# Tuning a nanobody against a YcgL domain protein

The target was a YcgL domain-containing protein from Psittacicella, possibly just one domain of it.

Target sequence: MLVSVYVTKDSKFFLYVPFNPKFKNNLELYEDIPTEVKAKFKDGRFIKTINIKEKKLVQISNEEEFNQALANNGFYLFKIDESFVEKQIQQHLKTK

Starting binder, a 112-residue nanobody: EVQLVESGGGLVQAGGSLRLSCVASGITISFLFMAWYRQPPGNERDWVATIFYSTTVYADSVKGRFTVSRDNAKNTLYLQMNSLEPEDTATYYCWDDFFDIWGQGTLVTVSS

Predicted structure:
């Protein structure tokens, strides 16, 4: 499944949406995304469209939760905090 | 197109210092899970250091001698290498987890 990835200017939030080639990466065209969520990404940027079957992202630690969010809400919003950063570093140290 | 380009390698005497750079293009590095790896001649690629946001971790063999840092304004990852030893001789690579992109490497040779 292809998803488009957006990040806030401060890099603290990530937004994942189903890829729609007709939208040409214009987040405003996603009607299912709440206005307050889109507003948070107003000064952010589009990063990339990815195939989540081929690439695992550190921000997607629970695939079932991610897939359900996309199916039920039409987007997945993720916040980076210190607890998450530390967890990812510790996981990396086990598999480096 | 996303690219990582390492530079700053060269010949240095034992006890010396060197700073490597990894310039990213096509992507902002501020949110990337990035690492430095090195490949000694004739050996496998070894992990050196990792940075994610403000957290850094190092391999035991370089801890206290090497420092990884990031300049978001220049979109550049650095590896400051101090107290270099002949065992540090390797091609050094930067890597990004998000796109799984490697640079082409920069050679560091430490002579005794």
């Amino acid at each position: 499944m292809l998803v488009s990835v957006y990040v806030t200017k401060d890099s603290k939030f990530f937004l994942y949406v189903p890829f729609n080639p007709k939208f040409k990466n214009n987040l405003e065209l996603y009607e299912d995304i709440p206005t307050e969520v889109k507003a948070k990404f107003k000064d952010g940027r589009f990063i990339k469209t990815i195939n989540i079957k081929e690439k695992k992202l550190v921000q997607i630690s629970n695939e079932e939760e991610f897939n359900q969010a996309l199916a039920n809400n039409g987007f997945y919003l993720f916040k980076i905090d210190e607890s998450f950063v530390e967890k990812q570093i510790q996981q990396h140290l086990k598999t480096k | 197109e996303v690219q990582l380009v390492e530079s700053g390698g060269g010949l240095v005497q034992a006890g010396g210092s060197l700073r490597l750079s990894c310039v990213a293009s096509g992507i902002t590095i501020s949110f990337l899970f990035m690492a430095w790896y090195r490949q000694p001649p004739g050996n496998e690629r070894d992990w050196v250091a990792t940075i994610f946001y403000s957290t850094t971790v190092y391999a035991d063999s370089v801890k206290g001698r090497f420092t990884v840092s990031r300049d978001n304004a220049k979109n550049t990852l650095y590896l400051q290498m101090n107290s270099l030893e002949p065992e540090d001789t390797a091609t050094y690579y930067c890597w990004d987890d998000f796109f799984d992109i490697w640079g082409q490497g920069t050679l560091v040779t430490v002579s005794s």

Numbering runs sequentially along each chain, not by an antibody scheme. Every structure and binding outcome here was computed, not measured.

The site included a helical stretch from Phe84 to Leu93, strands bearing Val7, Phe14, Arg45, Ile47 and Lys48, and loops bearing Ser11 and Lys55. The binder's CDR1 met both strands and helix, CDR2 lay mainly along the helix, and CDR3 sat near Ile47. Each step was compared with the parent, the best design up to that point.

## 1. Thr28Pro

Applying Thr28Pro was predicted to raise binding. In CDR1, threonine had hydrogen-bonded to the target's Arg45, whereas proline rested against that residue. Proline restricts the backbone, so it may have steadied the loop enough to outweigh the lost bond. The replacement was carried forward.

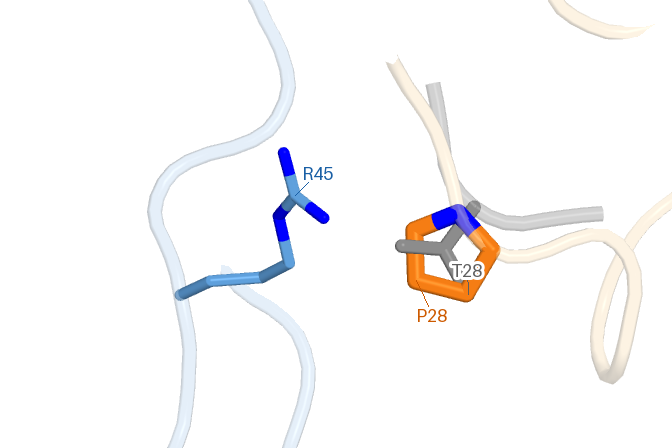
Thr28Pro beside the target's Arg45, with the old side chain gray, the new one orange and target residues blue. Throughout, dashed lines are the polar contacts of just the one model drawn; only those that persist from model to model count as bonds in the text.

## 2. Thr50Val/Phe52Trp

Compared with the parent, Thr50Val/Phe52Trp was predicted to reduce affinity sharply. In CDR2, Thr50 had hydrogen-bonded to the target's His92, and Phe52 had lain against the helix at Phe84, Val85, Gln88 and Ile89. The variant could not be placed reliably. Valine lacks the hydroxyl and tryptophan needs more room, but their effects could not be separated.

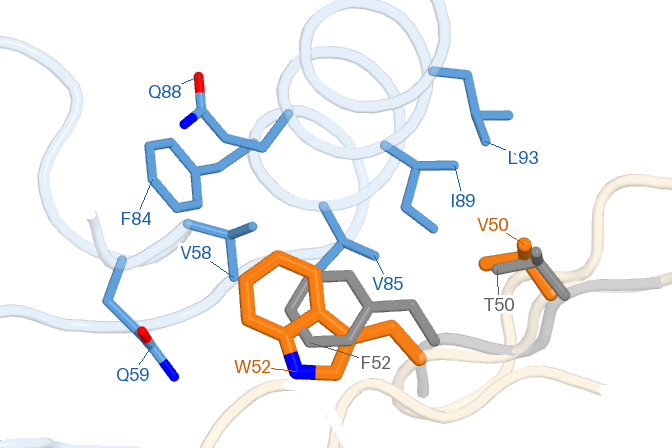
Thr50Val/Phe52Trp amid target residues including Phe84, Val85, Gln88 and Ile89.

## 3. Thr50Ser

With Thr50Ser in the binder, predicted affinity fell. Serine kept the hydrogen bond to the target's His92 but, lacking threonine's methyl group, no longer nestled against it. The binder's Asp97 also lost its backbone hydrogen bond to the target's Lys55, so the cost may not have been purely local.

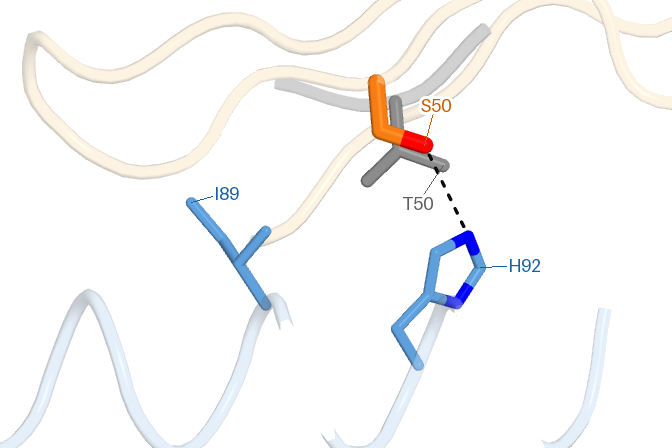
Thr50Ser with the target's Ile89 and His92.

## 4. Gly26Val

The Gly26Val variant bound worse in the prediction. This CDR1 position kept its backbone hydrogen bond to the target's Arg45, and the binder's Tyr37 even gained one to the target's Lys96. The contacts did not explain the loss; perhaps the loop needed glycine's backbone freedom.

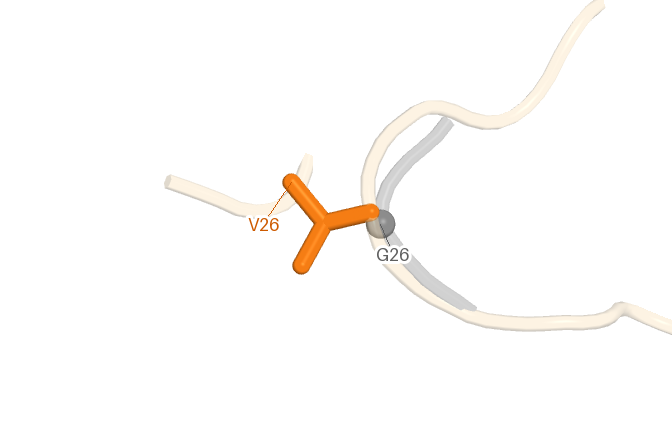
Gly26Val, with no target residue near enough to be drawn.

## 5. Phe98Trp/Phe99Glu

Against the parent, Phe98Trp/Phe99Glu won on predicted binding. In CDR3, Phe98 had touched the target's Ile47 and Leu57. The larger tryptophan also reached Phe14 and Lys55, and made a backbone hydrogen bond to Lys55 as the binder's Asp97 lost its own. Phe99 had leaned on the target's Ile47 and Lys48, whereas glutamate formed a salt bridge with Lys48.

Broader hydrophobic coverage and charge pairing plausibly outweighed some packing lost by the binder's Phe33 and Val57, though neither replacement could be credited alone. Both were carried forward.

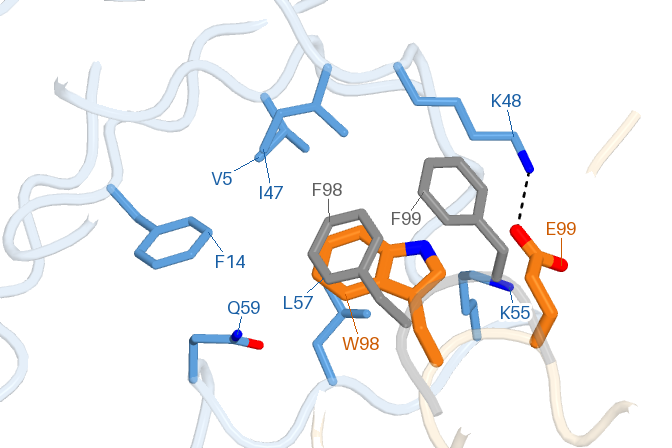
Phe98Trp/Phe99Glu near the target's Phe14, Ile47, Lys48, Lys55 and Leu57.

## 6. Phe31Tyr

When Phe31Tyr was applied, computed binding went down. Both rings at this CDR1 position touched the target's Val7, Phe14 and Ile47, so the contacts offered no explanation. Tyrosine's hydroxyl may have been costly to accommodate in such nonpolar surroundings.

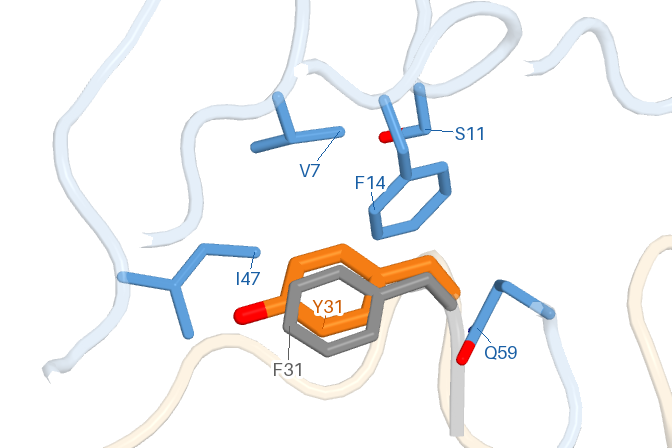
Phe31Tyr near the target's Val7, Phe14 and Ile47.

## 7. Phe33Val

Relative to the parent, Phe33Val was predicted to reduce affinity. From CDR1, phenylalanine had reached the target's Gln88, Ile89 and His92; valine, apparently too short, made no lasting contact. The binder's framework Trp47 also lost its hydrogen bond to His92, and new packing by the binder's Val57 and Trp95 evidently did not compensate.

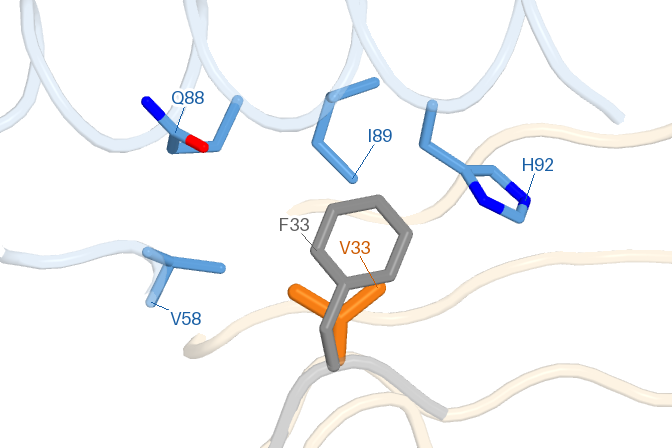
Phe33Val facing the target's Gln88, Ile89 and His92.

## 8. Thr50Leu/Tyr53Arg

With the binder carrying Thr50Leu/Tyr53Arg, expected affinity fell steeply. No dependable binding arrangement emerged. Leucine could not reproduce Thr50's hydrogen bond to the target's His92. Arginine put a charge where CDR2's Tyr53 had touched the target's Ile80 and Val85 and hydrogen-bonded to the Ser11 backbone. Either change, or both, could have been responsible.

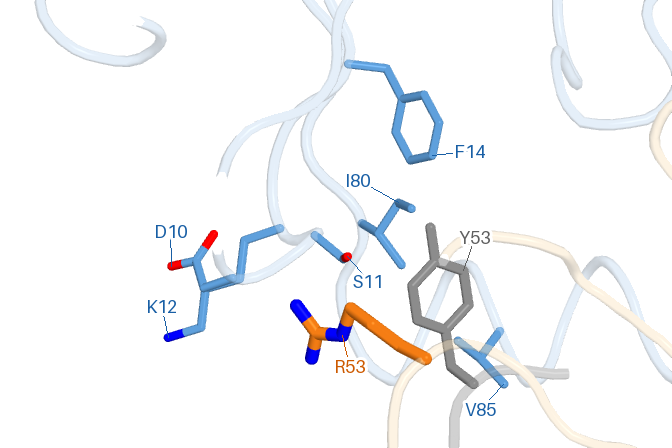
Tyr53Arg near the target's Ser11, Ile80 and Val85.

## 9. Thr50Ser

The Thr50Ser variant of the current parent was predicted to bind about as well. As in step 3, serine kept the hydrogen bond to the target's His92 and gave up the packing. This parent, however, already lacked the Asp97 bond to the target's Lys55, which may explain the different result. Thr50 stayed.

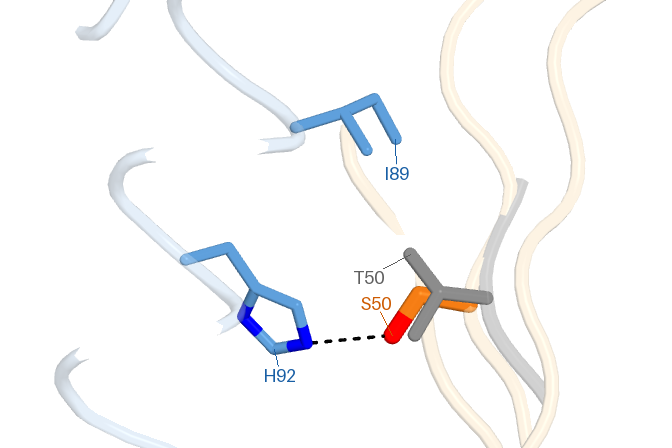
Thr50Ser next to the target's His92 and Ile89.

## 10. Phe33Lys

Against the parent, Phe33Lys likely tied on predicted binding. Lysine lost the ring's contacts with the target's Gln88 and Ile89 but, unlike valine, still lay against His92. Reaching that histidine may therefore have mattered more than being aromatic. The parent kept Phe33.

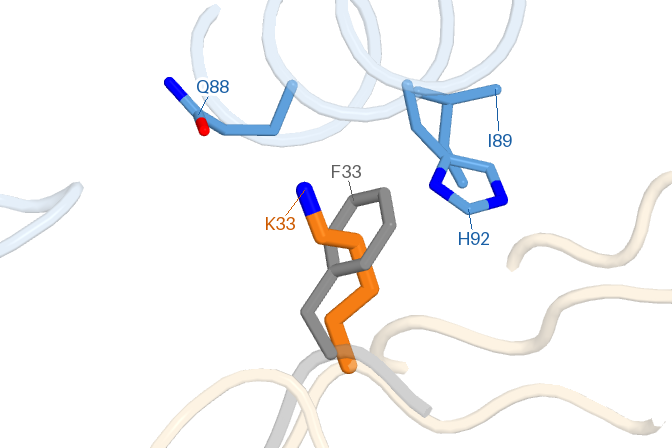
Phe33Lys with the target's Gln88, Ile89 and His92.

## 11. Phe52Leu

Applying Phe52Leu lowered modelled binding. Leucine still touched the target's Val85, Gln88 and Ile89, but no longer met Phe84. Hydrophobicity alone seemed insufficient: this part of the helix probably suited the reach and flat face of an aromatic ring.

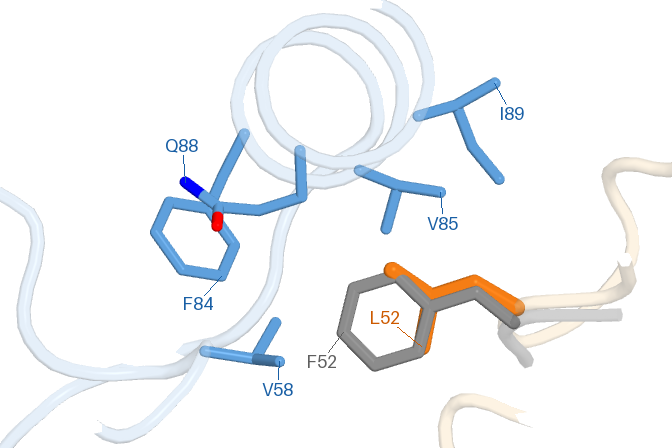
Phe52Leu beside the target's Phe84, Val85, Gln88 and Ile89.

## 12. Thr55Arg

Compared with the parent, Thr55Arg was predicted to enhance affinity. This CDR2 threonine had touched only the target's Ile89. Arginine kept that contact, added Val85 and formed a salt bridge with Glu86. Its long stem could cover the helix's nonpolar residues while its charged tip met the acid, which probably explained the gain.

Nearby, the binder's Trp47 and Val57 gained packing against the target's His92 and Leu93 respectively, while Phe52 slipped off Ile89. Arg55 was carried forward.

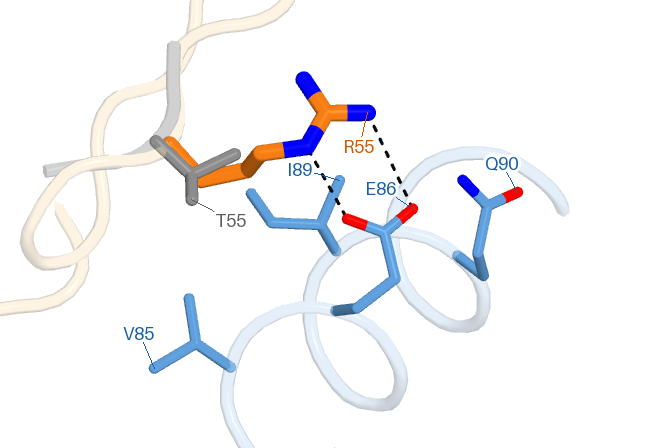
Thr55Arg with the target's Val85, Glu86, Ile89 and Gln90.

## 13. Ile27Arg/Asp97Pro

With Ile27Arg/Asp97Pro, the binder's predicted affinity dropped greatly. CDR1's Ile27 had rested on the target's Ile47, while CDR3's Asp97 only grazed the target's Val58. The variant had no trustworthy placement. Arginine may have been unwelcome near the target's Lys48, or proline may have distorted CDR3; neither was tested alone.

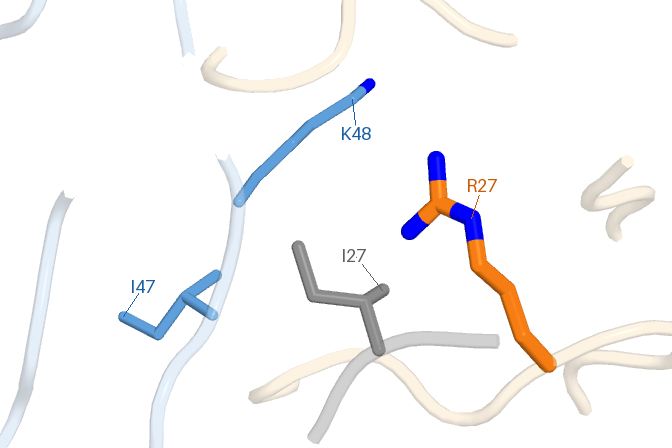
Ile27Arg, laid onto the parent's pose, near the target's Ile47 and Lys48.

## 14. Phe31Leu/Tyr53Leu

The Phe31Leu/Tyr53Leu variant was computed to bind far worse. Leu31 kept the target's Val7 and Ile47 but lost Phe14. Leu53 retained only Ile80, giving up Val85 and the hydrogen bond to Ser11. The binder's Ser30 lost its bond to Ser11 too, and Trp47 and Trp98 each shed some packing. Removing both rings seemed to loosen the interface broadly.

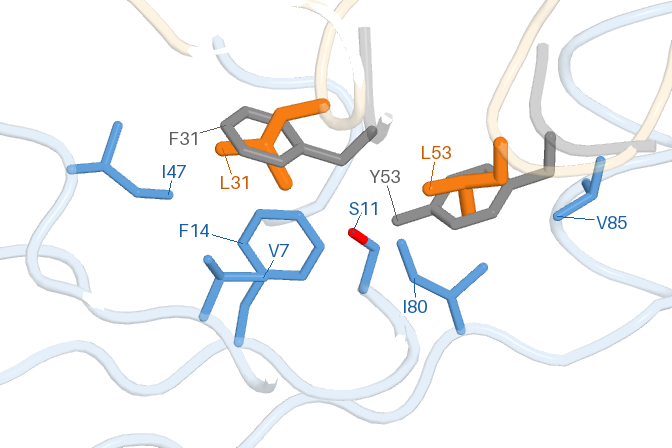
Phe31Leu/Tyr53Leu among the target's Val7, Ser11, Phe14, Ile47, Ile80 and Val85.

## 15. Thr50Asn

Against the parent, Thr50Asn lost on predicted binding. Asparagine touched the target's Ile89 instead of hydrogen-bonding to His92, and the binder's Trp47 lost both its bond and its packing with that histidine. Polarity alone was apparently not enough; the short hydroxyl side chains of threonine and serine seemed better shaped to engage His92.

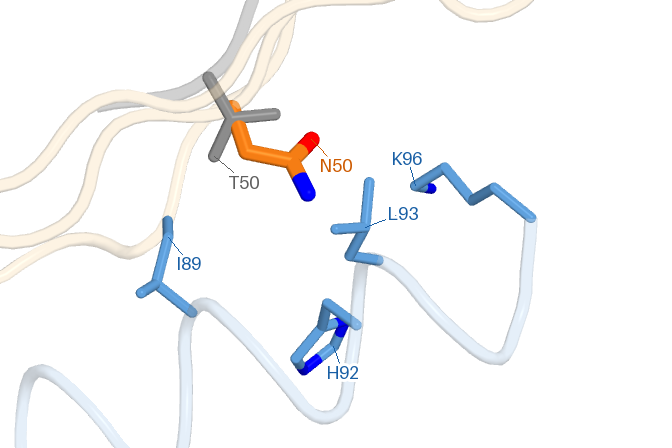
Thr50Asn near the target's Ile89, His92, Leu93 and Lys96.

## 16. Phe31Gly/Asp97Asn

When Phe31Gly/Asp97Asn was applied, predicted binding went down sharply. Glycine abandoned the target's Val7, Phe14 and Ile47 and merely brushed Ser11, while Asn97, like aspartate, hardly met the target's Val58. Contacts gained elsewhere did not rescue the variant. The vacated hydrophobic patch was the likelier cause, although the pairing left that unproven.

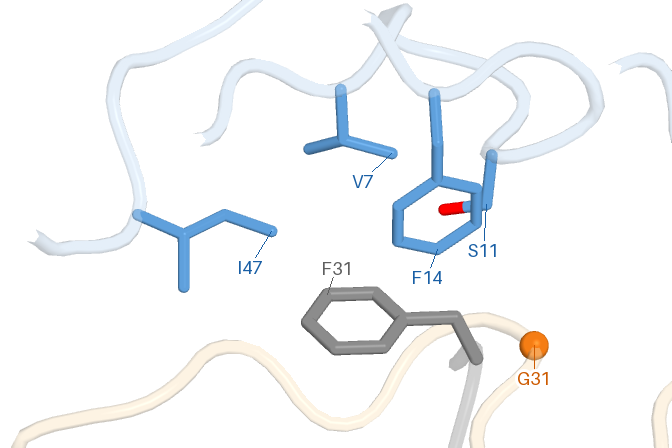
Phe31Gly with the target's Val7, Ser11, Phe14 and Ile47.

## 17. Phe33Thr

Phe33Thr was expected to reduce affinity relative to the parent. Like valine, threonine kept no stable hold on the target's Gln88, Ile89 or His92. The binder's Trp47 and Arg55 lost some packing, while Phe52 and Trp95 gained some. Both short, branched residues had fared worse than lysine, again suggesting that length mattered.

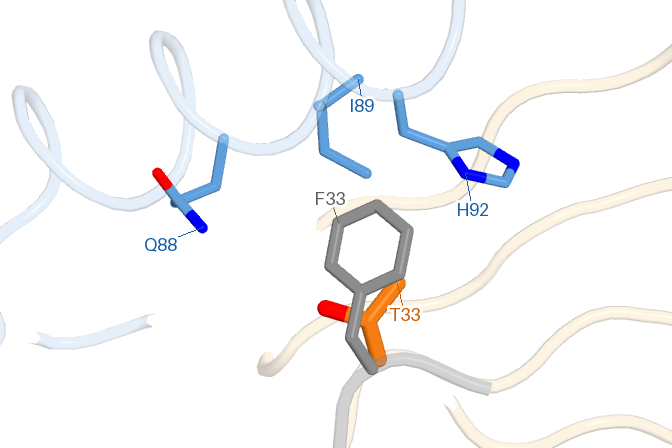
Phe33Thr opposite the target's Gln88, Ile89 and His92.

## 18. Glu99Asp

With Glu99Asp in the binder, predicted affinity held about steady. In this parent, glutamate formed salt bridges with the target's Lys48 and Lys55. The shorter aspartate kept only Lys48, and the binder's Trp98 lost its packing against Lys55. Pairing with Lys48 thus appeared sufficient. Glu99 stayed.

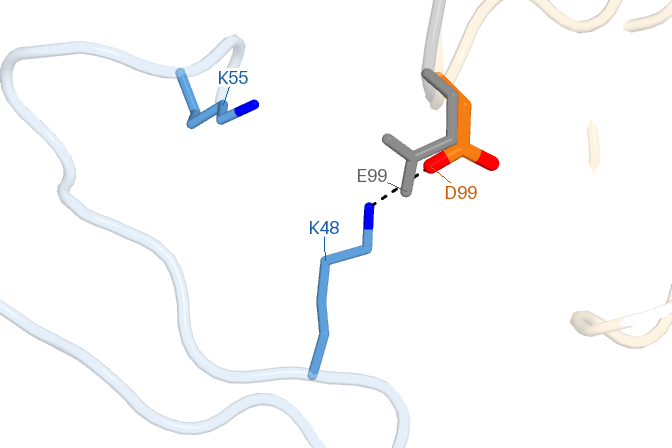
Glu99Asp with the target's Lys48 and Lys55.

## 19. Phe31Leu/Phe52Leu

The Phe31Leu/Phe52Leu variant bound much worse in the model. Leu31 still touched the target's Val7, Phe14 and Ile47, but Leu52 lost Val58 and Phe84. The binder's Phe33 and Trp98 also shed contacts. Phe52Leu alone had cost less in an earlier parent, hinting that leucine filled position 31 poorly despite touching the same neighbors.

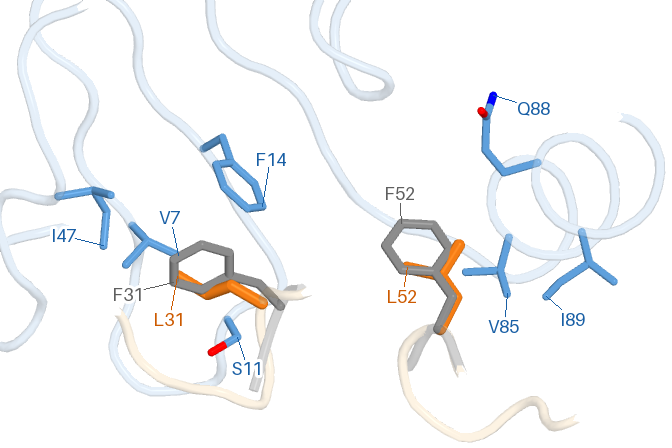
Phe31Leu/Phe52Leu near the target's Val7, Phe14, Ile47, Val85, Gln88 and Ile89.

## What the target wants from a binder

The best design carried Thr28Pro/Thr55Arg/Phe98Trp/Phe99Glu. It was predicted to bind far better than the start, although its modelled interface was only moderately certain.

Final sequence: EVQLVESGGGLVQAGGSLRLSCVASGIPISFLFMAWYRQPPGNERDWVATIFYSRTVYADSVKGRFTVSRDNAKNTLYLQMNSLEPEDTATYYCWDDWEDIWGQGTLVTVSS

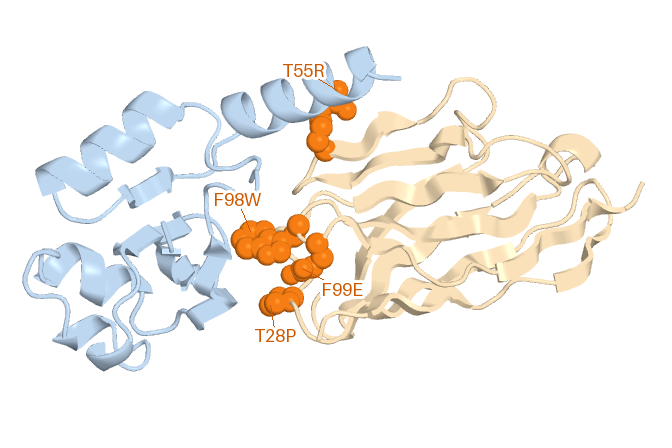
The whole final complex, with the target pale blue, the binder pale orange and the changed side chains as orange spheres.

Over the target's strands, the predictions favored phenylalanine at binder position 31 and proline at 28, along with tryptophan at 98 paired with an acid at 99 facing the target's Lys48.

Along the helix, they favored the binder's Phe52 reaching the target's Phe84, and Arg55 pairing with the target's Glu86. The target's His92 was best served by a small hydroxyl residue at binder position 50, preferably threonine, and a long side chain at 33, with framework Trp47 alongside. The binder's Tyr53, linking the target's Ser11 loop to the helix, seemed worth keeping, though it was never replaced alone.

The predictions argued against valine at binder position 26, tyrosine at 31, short branched residues at 33, asparagine at 50 and leucine at 52. Every paired replacement that removed Phe31, Phe52 or Tyr53 fared far worse, as did Ile27Arg/Asp97Pro.